The target is a GOLD domain-containing protein from Bacteroidota.

Target sequence: MRNSYLIFALFAIFIMNNNAAKAQSGQELVDLCNIIADDATYLKDFQVKLDAAKPGEEKPNMKFSVVLSKSTQYRFSICNSKDYTGKAIVSLYDNNRLLGTNYLVATGKNYPFFDFKCQSTGVYHIFIDFKEGEQGLAVVLLSFVQKL

Starting minibinder sequence: QYDFFGNQFNYRYYERMSTEELEARLEKKESFLRYYEESGKGLSEENREALKAMIEYIRRELERRRRRQ

A model of the two together, with the target as the first chain:
């Protein structure tokens, strides 16, 4: 009986080791996204993993808040994991209105980044979901581009 | 107001770098692209195309500098 338990434990460890090398983590995506965004200075990242929307239900989403400074140009970079079909849509709001997004409704196209020229210091809201409610893993990278 | 696609990314940032720094950044981006292609890991097609565009821009700037010498 003790020998069977040891064999089972070793087998479980072996299975875990074989699968870990293929998974793409949120931190791996941050590192990759930083290589793409290296023409701007890293400020913050948001790692987002959401399940597929169930039929008849609203798309899953995540919301974050940040303080942005006036007279500053920021960049939101969107990096989707190839492991999932979902393409992240980022929407930036103040209290009342959409200020920026990487998604062009007229064509249905997702873009890899957008910039925001901040005219008022304050709290801004970042809303992230996946196009058509598909399952996804993504990193949204907030970067400093320049003072205005 | 904020810019949306196309005209929003200013590759002139690379034009202000030293040649040595451009070469280092180019090697890093090229190594990343090779790793991604070999491993099957990485970013979506949109992000891959952005990386290729950056690499091409840096290569053209380095070529431009060589022609001036």
């Amino acid at each position: 009986m003790r020998n069977s338990y040891l064999i089972f434990a070793l087998f479980a460890i072996f299975i875990m080791n074989n699968n870990a090398a293929k998974a793409q983590s949120g931190q791996e995506l941050v590192d990759l996204c930083n290589i793409i965004a290296d023409d701007a200075t890293y400020l913050k990242d948001f790692q987002v993993k959401l399940d597929a929307a169930k039929p008849g239900e609203e798309k899953p989403n995540m919301k974050f808040s940040v303080v942005l400074s006036k007279s500053t140009q920021y960049r939101f970079s969107i990096c989707n994991s190839k492991d999932y079909t979902g393409k992240a849509i980022v929407s930036l709001y103040d209290n009342n209105r959409l200020l920026g997004t990487n998604y062009l409704v007229a064509t249905g196209k997702n873009y890899p980044f957008f910039d925001f020229k901040c005219q008022s210091t304050g709290v801004y809201h970042i809303f992230i979901d996946f196009k058509e409610g598909e399952q996804g893993l993504a990193v949204v990278l907030l970067s400093f581009v320049q003072k205005l | 107001q904020y810019d949306f696609f196309g005209n929003q990314f200013n590759y002139r940032y690379y034009e202000r770098m030293s040649t040595e720094e451009l070469e280092a950044r180019l090697e890093k981006k090229e190594s990343f692209l090779r790793y991604y292609e070999e491993s099957g890991k990485g970013l979506s097609e949109e992000n891959r195309e952005a990386l290729k565009a950056m690499i091409e821009y840096i290569r053209r700037e380095l070529e431009r500098r060589r022609r001036r010498q």

Every structure, gain, loss and neutral result described here is a computational estimate, not a measurement.

## Round 1: F5W, K41S, N47G

In the starting binder, our first baseline, F5 rests on target L104 and K41 grazes target A23 and E28. Binder N47, in helix 3, hydrogen-bonds to the backbone of target I78 and N80 and lies against C79.

The variant scores below the baseline and is dropped. It has no reliable pose to inspect, but glycine cannot make asparagine's side-chain hydrogen bonds and tends to loosen helices, so N47G is a plausible cause.

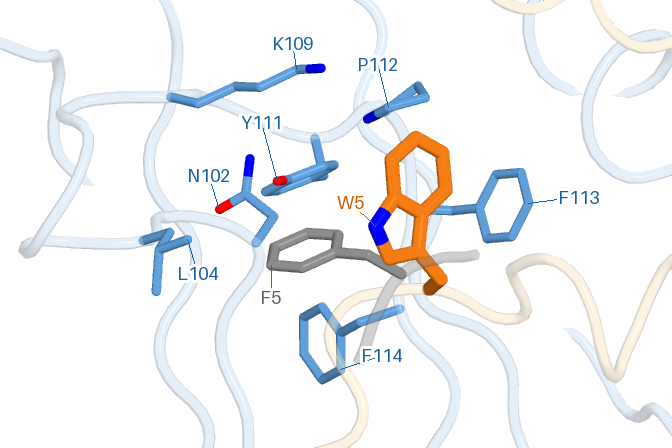
F5W near target L104, Y111 and F113, with the old side chain gray, the new one orange and target residues blue. Each close-up shows one of several predicted models, with close polar atoms joined by dashes; only those that persist from model to model count as bonds in the text.

## Round 2: F9S, F32A, G40Y

The binder's loop residue F9 contacts target R75 and F113, F32 in helix 2 covers target L32 and I35, and G40 skims target K82.

The result scores level with the baseline, which stays. S9 has no lasting contact, while A32 still reaches target I35. New contacts, including a backbone hydrogen bond from binder D3 to target D115, may offset the lost rings.

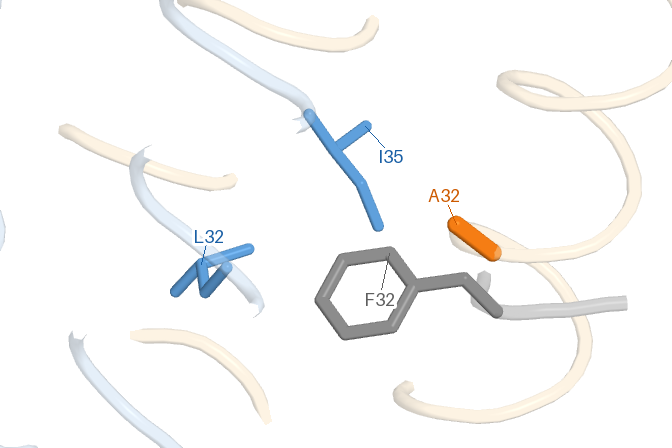
F32A beside target L32 and I35.

## Round 3: F5W, F9Y, A50L

Binder F5 lies on target L104, F9 on target R75 and F113, and A50, in helix 3, on target P112.

Together these replacements are predicted to stabilize the complex greatly, and all enter the baseline. W5 moves to target Y111, Y9 hydrogen-bonds to target Q73 and touches D115, and L50 spans target I36 and P112. The added hydroxyl and fuller hydrophobic packing may both help, though their effects cannot be separated.

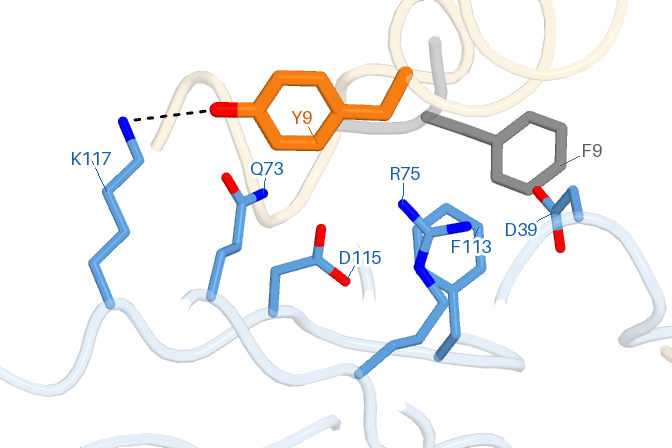
F9Y among target Q73, R75, F113 and D115.

## Round 4: Q1D, Y35W, M54L

Binder Q1 has no regular partner, Y35 in helix 2 brushes target E28, and M54 in helix 3 meets target I36 and D39.

This set scores above the baseline and is carried forward. W35 reaches target L32, L54 keeps target I36, and D1 remains free. Better coverage of the target helix's nonpolar face is a likely explanation.

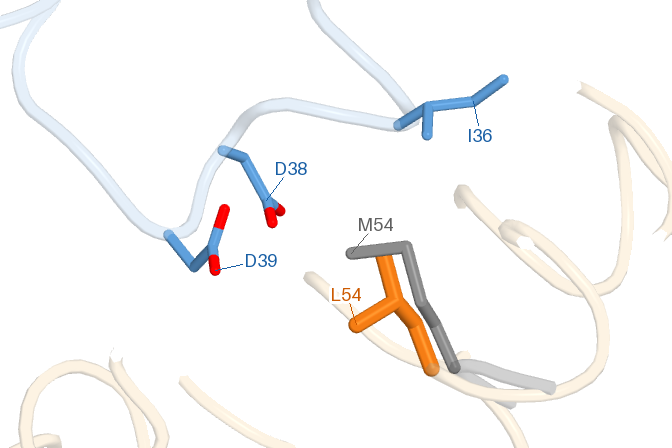
M54L near target I36 and D39.

## Round 5: W5F, Y9F, L43I

In this baseline, binder W5 contacts target Y111, and Y9 sits against target D39, R75 and F113. Binder L43, in the loop between helices 2 and 3, meets target L32 and C79.

The combination is predicted to destabilize the complex and is set aside. F5 shifts to target T101, F9 retains only target F113, and I43 makes just glancing contact. Looser packing in both loops may account for the decline.

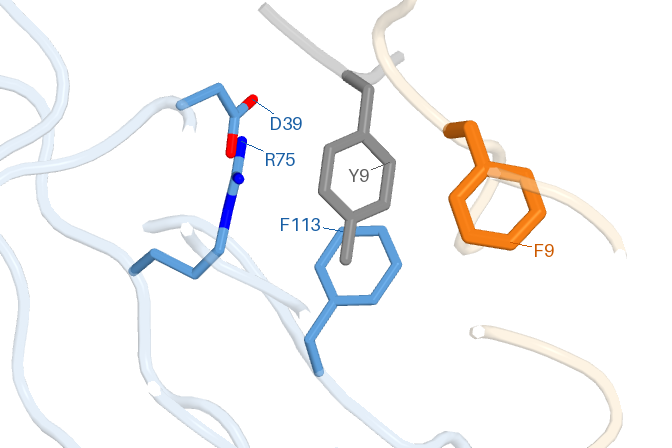
Y9F with target D39, R75 and F113.

## Round 6: F32L, G42D

Binder F32 covers target L32, I35 and I36, while G42 shares a backbone hydrogen bond with target K82.

The pair scores far below the baseline. The new leucine keeps the ring's partners, but D42 rests on target K82 without the hydrogen bond, and binder Y9 loses target D39 and R75. Glycine may allow a loop shape that aspartate disfavors.

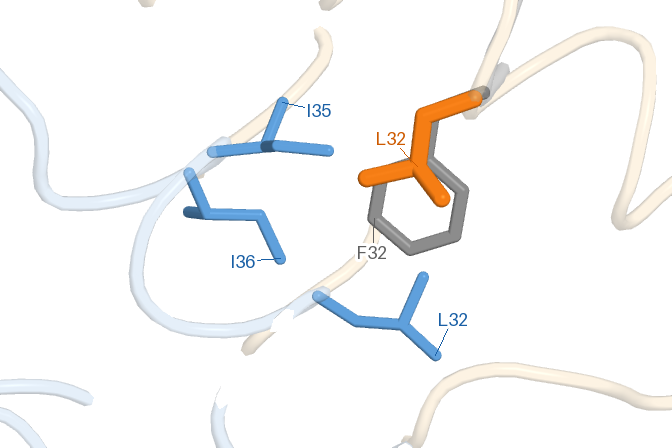
Binder F32L against target L32, I35 and I36.

## Round 7: W5F, Y9F, R25L

Binder W5 touches target Y111, and Y9 touches target D39, R75 and F113. From helix 2, R25 forms a salt bridge with target D38 and hydrogen-bonds to its backbone.

These replacements are predicted to destabilize the complex severely. F5 disengages and F9 keeps its partners, while L25 merely leans on target D38. Placing a nonpolar group beside that carboxylate, where a positive charge had been, is probably costly.

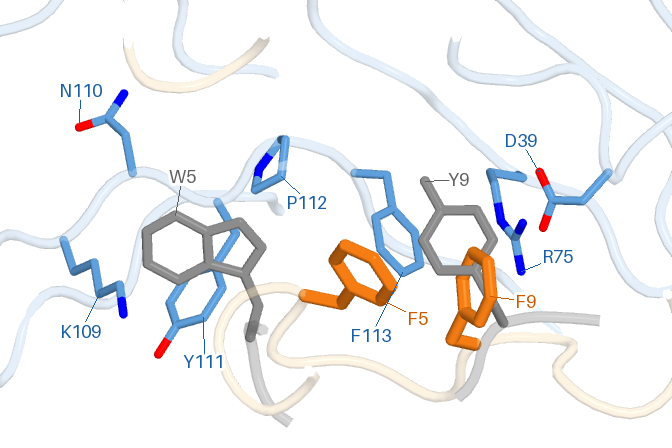
Y9F and W5F near target D39, R75, Y111 and F113.

## Round 8: Y9W, K29Y, F32M

Binder Y9 lies against target D39, R75 and F113, and F32 against target L32, I35 and I36. K29, in binder helix 2, pairs with target D38 and hydrogen-bonds to the backbone of I35 and I36.

The variant scores far below the baseline, with no trustworthy placement on the target. Tyrosine lacks the charge that suits lysine to an acidic helix end, and tryptophan may be too bulky at position 9, but both explanations are conjecture.

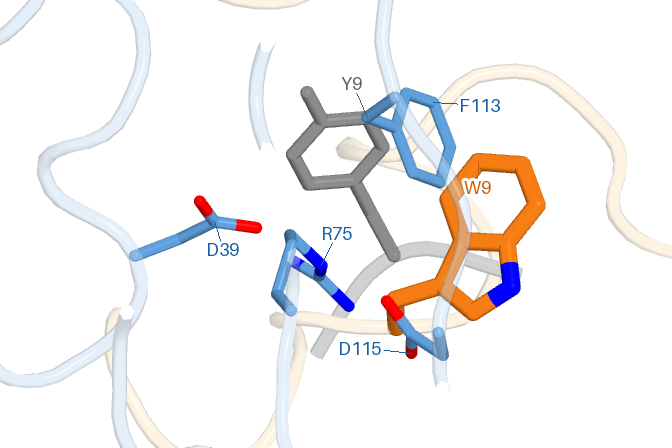
Y9W, overlaid on the earlier design's pose, near target D39, R75 and F113.

## Round 9: F32I, L50F, L54K

Binder F32, L50 and L54 all meet target I36. F32 also covers target L32 and I35, and L50 reaches target P112 and F113.

Predicted stability is about unchanged, so the baseline stays. I32 and F50 both let go of target I36, while K54 packs against it, hydrogen-bonds to its backbone and forms a salt bridge with target D39. Polar gains may balance the lost packing.

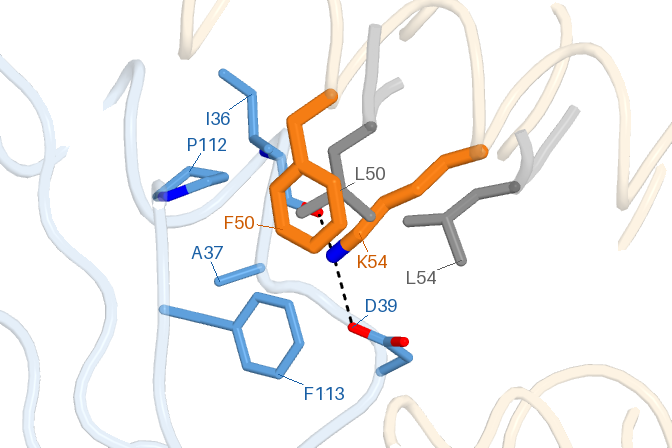
L50F and L54K with target I36, D39, P112 and F113.

## Round 10: Q8F, Y9F, F32L

The binder's Q8 only skirts target R75, F113 and D115. Its neighbor Y9 contacts target D39, R75 and F113, and F32 sits on the target helix.

This variant scores on a par with the baseline and is not adopted. F9 largely withdraws, but F8 takes up target F113 and makes a backbone hydrogen bond to R75, perhaps compensating. The new leucine keeps only target I35. Its tolerance here points toward G42D as the problem in round 6.

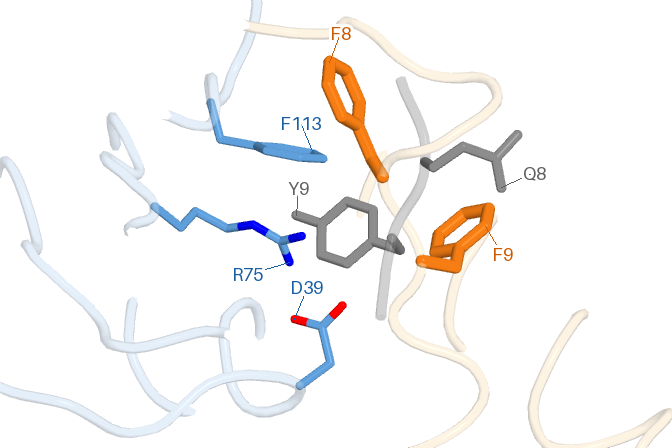
Y9F and Q8F beside target D39, R75 and F113.

## Round 11: F32G, L54S

Binder F32 spans target L32, I35 and I36, and L54 also rests on target I36.

The two replacements are predicted to destabilize the complex. G32 scarcely reaches target L32, and S54 has no persistent partner. Stripping both hydrophobic side chains probably uncovers the target helix, and glycine may also weaken binder helix 2.

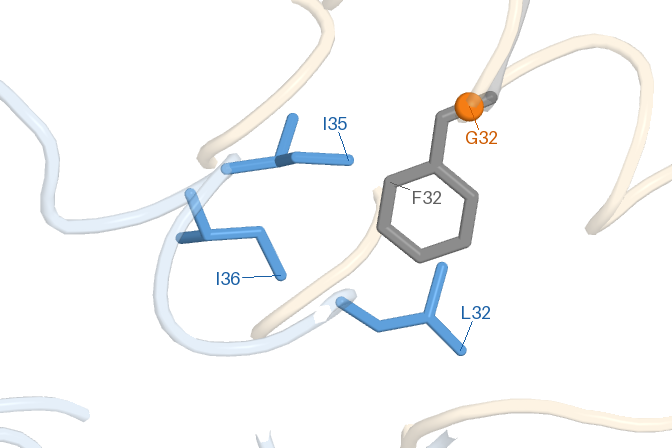
F32G opposite target L32, I35 and I36.

## Round 12: Y9K, R25P, L43F

Binder Y9 contacts target D39, R75 and F113, R25 pairs with target D38, and L43 meets target L32 and C79.

The outcome is a score far below the baseline. F43 adds target L29, C33 and I36 to its neighbors, yet K9 disengages and P25 hardly reaches target D38. Those losses, with proline's strain on a helix, likely outweigh any benefit from wider packing.

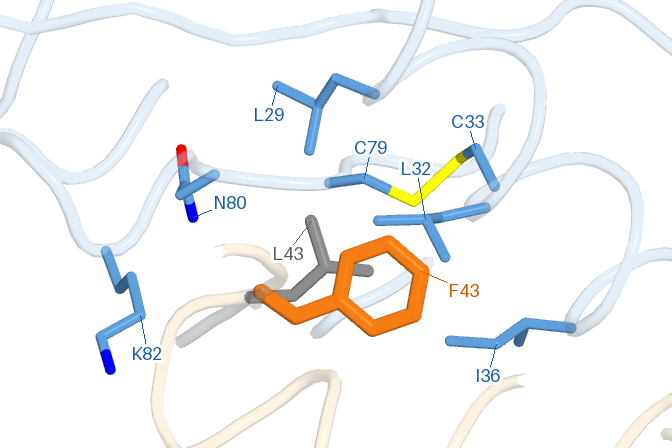
L43F among target L29, L32, C33, I36 and C79.

## Round 13: G40Y, L50M

The backbone of binder G40 hydrogen-bonds to target K82, and L50 nestles against target I36, P112 and F113.

This pair is predicted to destabilize the complex strongly. M50 keeps the same partners, whereas Y40 loses the hydrogen bond. G40Y was part of a neutral set in round 2, when there was no such bond to lose. That may matter, but the contacts do not fully explain so large a drop.

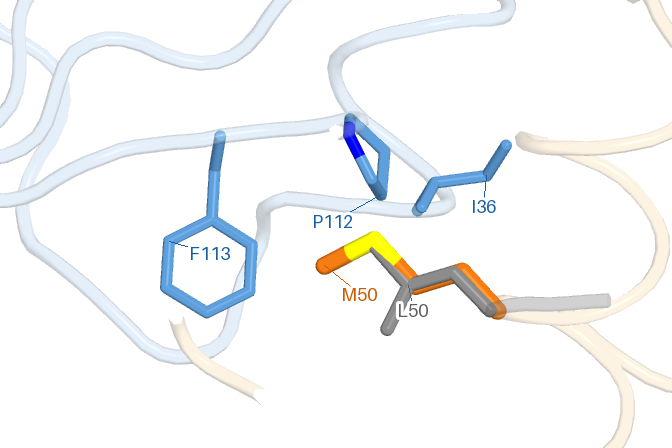
L50M beside target I36, P112 and F113.

## Round 14: Y14R, M17S, N47L

Binder Y14, in helix 1, hydrogen-bonds to target D38 and touches D39, while M17 grazes target D38. Binder N47 bonds to the backbone of target I78 and N80.

The variant scores far below the baseline, and the binder shifts position. R14 and S17 hold no contacts, and L47 lies on target L32 and C79 without hydrogen bonds. As in round 1, losing asparagine is a suspect, although losing Y14 may also contribute.

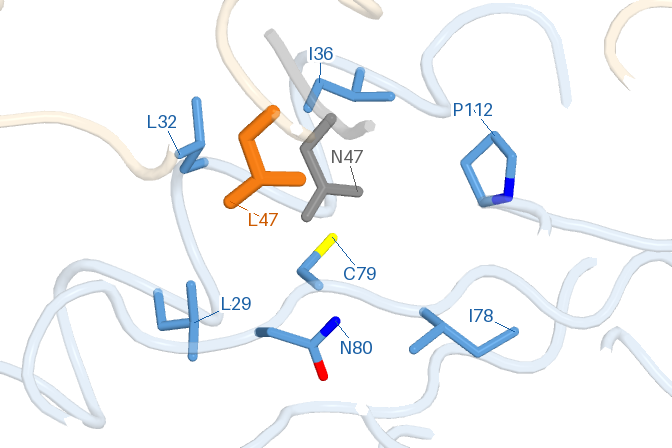
N47L near target L32, I78, C79 and N80.

## Round 15: M17L, F32V, L43V

Binder M17 is at the fringe of target D38, F32 covers target L32, I35 and I36, and L43 contacts target L32 and C79.

The set scores about even with the baseline, which is retained. L17 is free, V32 keeps target L32 and I35, and V43 makes only faint contacts. Smaller hydrophobic residues seem acceptable at 32 and 43, so loose packing at 43 alone may not explain round 5.

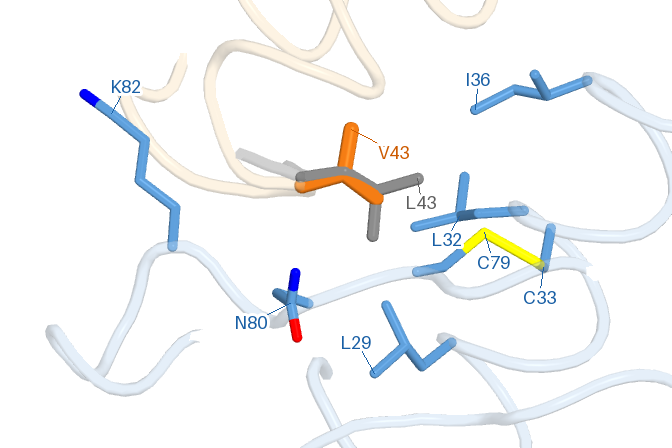
L43V with target L29, L32, I36 and C79.

## Round 16: D3L, Y9W, L51Y

Binder D3 has no consistent contact, Y9 meets target D39, R75 and F113, and L51 in helix 3 touches target I36.

These changes are predicted to destabilize the complex sharply, and no dependable pose emerges. Both sets containing Y9W end this way, suggesting a size limit, though tyrosine at 51 could also crowd the interface.

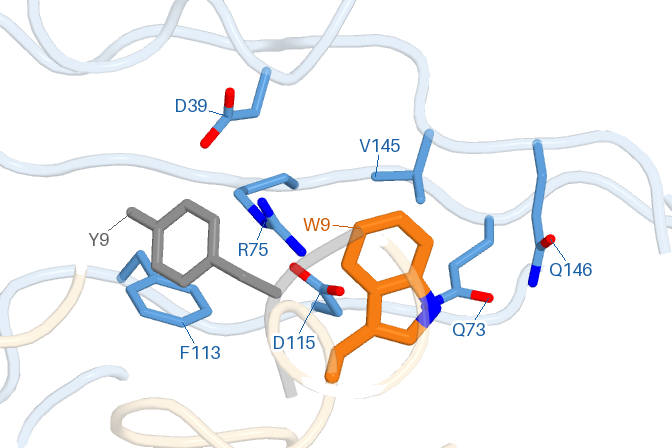
Y9W near target D39, Q73, R75 and F113.

## Round 17: N10Y, R25N

The binder's loop residue N10 touches target V145, and R25 engages both the charge and the backbone of target D38.

The pair scores far below the baseline. N25 hydrogen-bonds to target D38 but cannot form a salt bridge. Y10 settles on target D39 and F113, while binder Y9 loses these and R75. Competition between the tyrosines and the missing charge could each hurt.

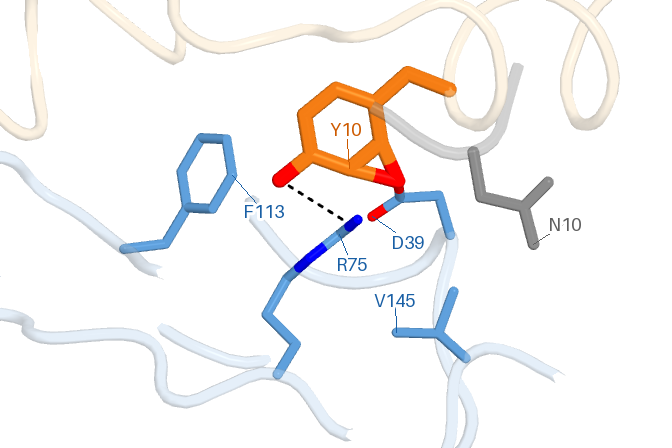
N10Y among target D39, R75, F113 and V145.

## Round 18: W5F, Y13R

Binder W5 rests on target Y111, and Y13 in helix 1 lies over target D39 and A40.

The variant scores above the baseline and replaces it. F5 contacts target L104, and R13 keeps tyrosine's partners while hydrogen-bonding to target T41. Binder Y9 gains hydrogen bonds to target D39 and R75, and N10 a backbone bond to target R75. Arginine plausibly suits this acidic loop, although its effect is not isolated from W5F.

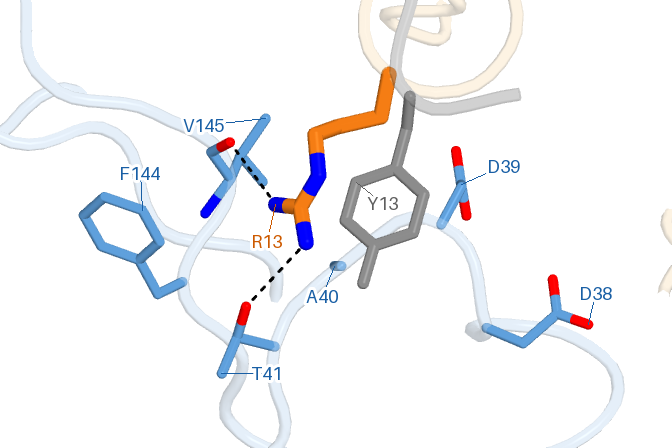
Y13R beside target D38, D39, A40 and T41.

## Round 19: R25G, K29L, F32Q

Along binder helix 2, R25 bonds to the backbone of target D38, and F32 covers target L32 and I35. Binder K29 pairs with target D38 and bonds to the backbone of I35 and I36.

The set is predicted to destabilize the complex greatly and is discarded. No convincing pose is available, but removing both positive charges and a hydrophobic ring probably spoils this helix's match to the target.

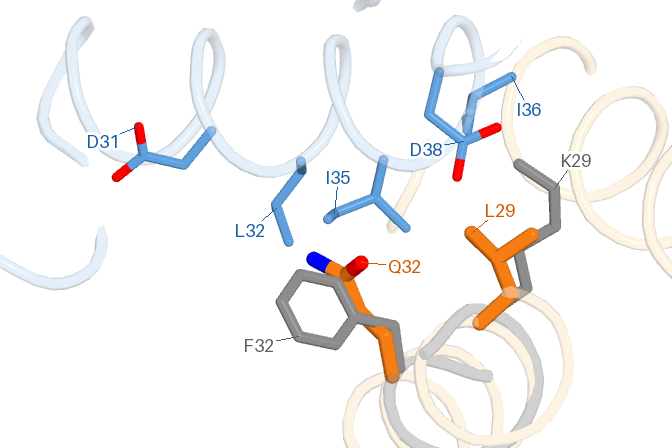
K29L and F32Q, overlaid on the earlier design's pose, near target L32, I35, I36 and D38.

## What the predictions favor

The best design comes from round 18 and scores far above the start. It carries Q1D, F9Y, Y13R, Y35W, A50L and M54L, with position 5 back at phenylalanine.

Final sequence: DYDFFGNQYNYRRYERMSTEELEARLEKKESFLRWYEESGKGLSEENRELLKALIEYIRRELERRRRRQ

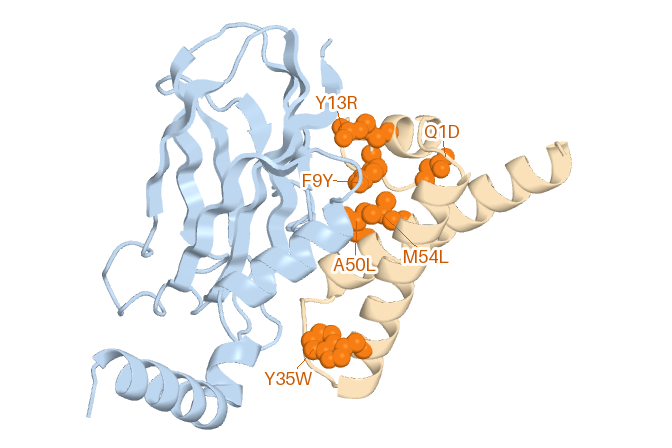
The whole final complex, with the target pale blue, the binder pale orange and side chains that differ from the start as orange spheres.

Because replacements always come in groups, preferences at single positions are inferences. Around the target's acidic D38 and D39, the predictions favor positive, hydrogen-bonding side chains at binder positions 13, 25 and 29, alongside Y14. Tyrosine at binder position 9 offers a ring for target F113 and a hydroxyl for D39 and R75.

Over target L32, I35, I36 and P112, they favor hydrophobic residues at binder positions 32, 35, 43, 50, 51 and 54. Size appears flexible at 32, and lysine can be accommodated at 54. Along target I78 to K82, they favor the backbone-directed hydrogen bonds of binder N47 and a loop that keeps G40 and G42.

The predictions argue against removing the charge at binder position 25 or 29, replacing N47 or those glycines, putting tryptophan at 9, or stripping hydrophobic bulk from 32 and 54 together.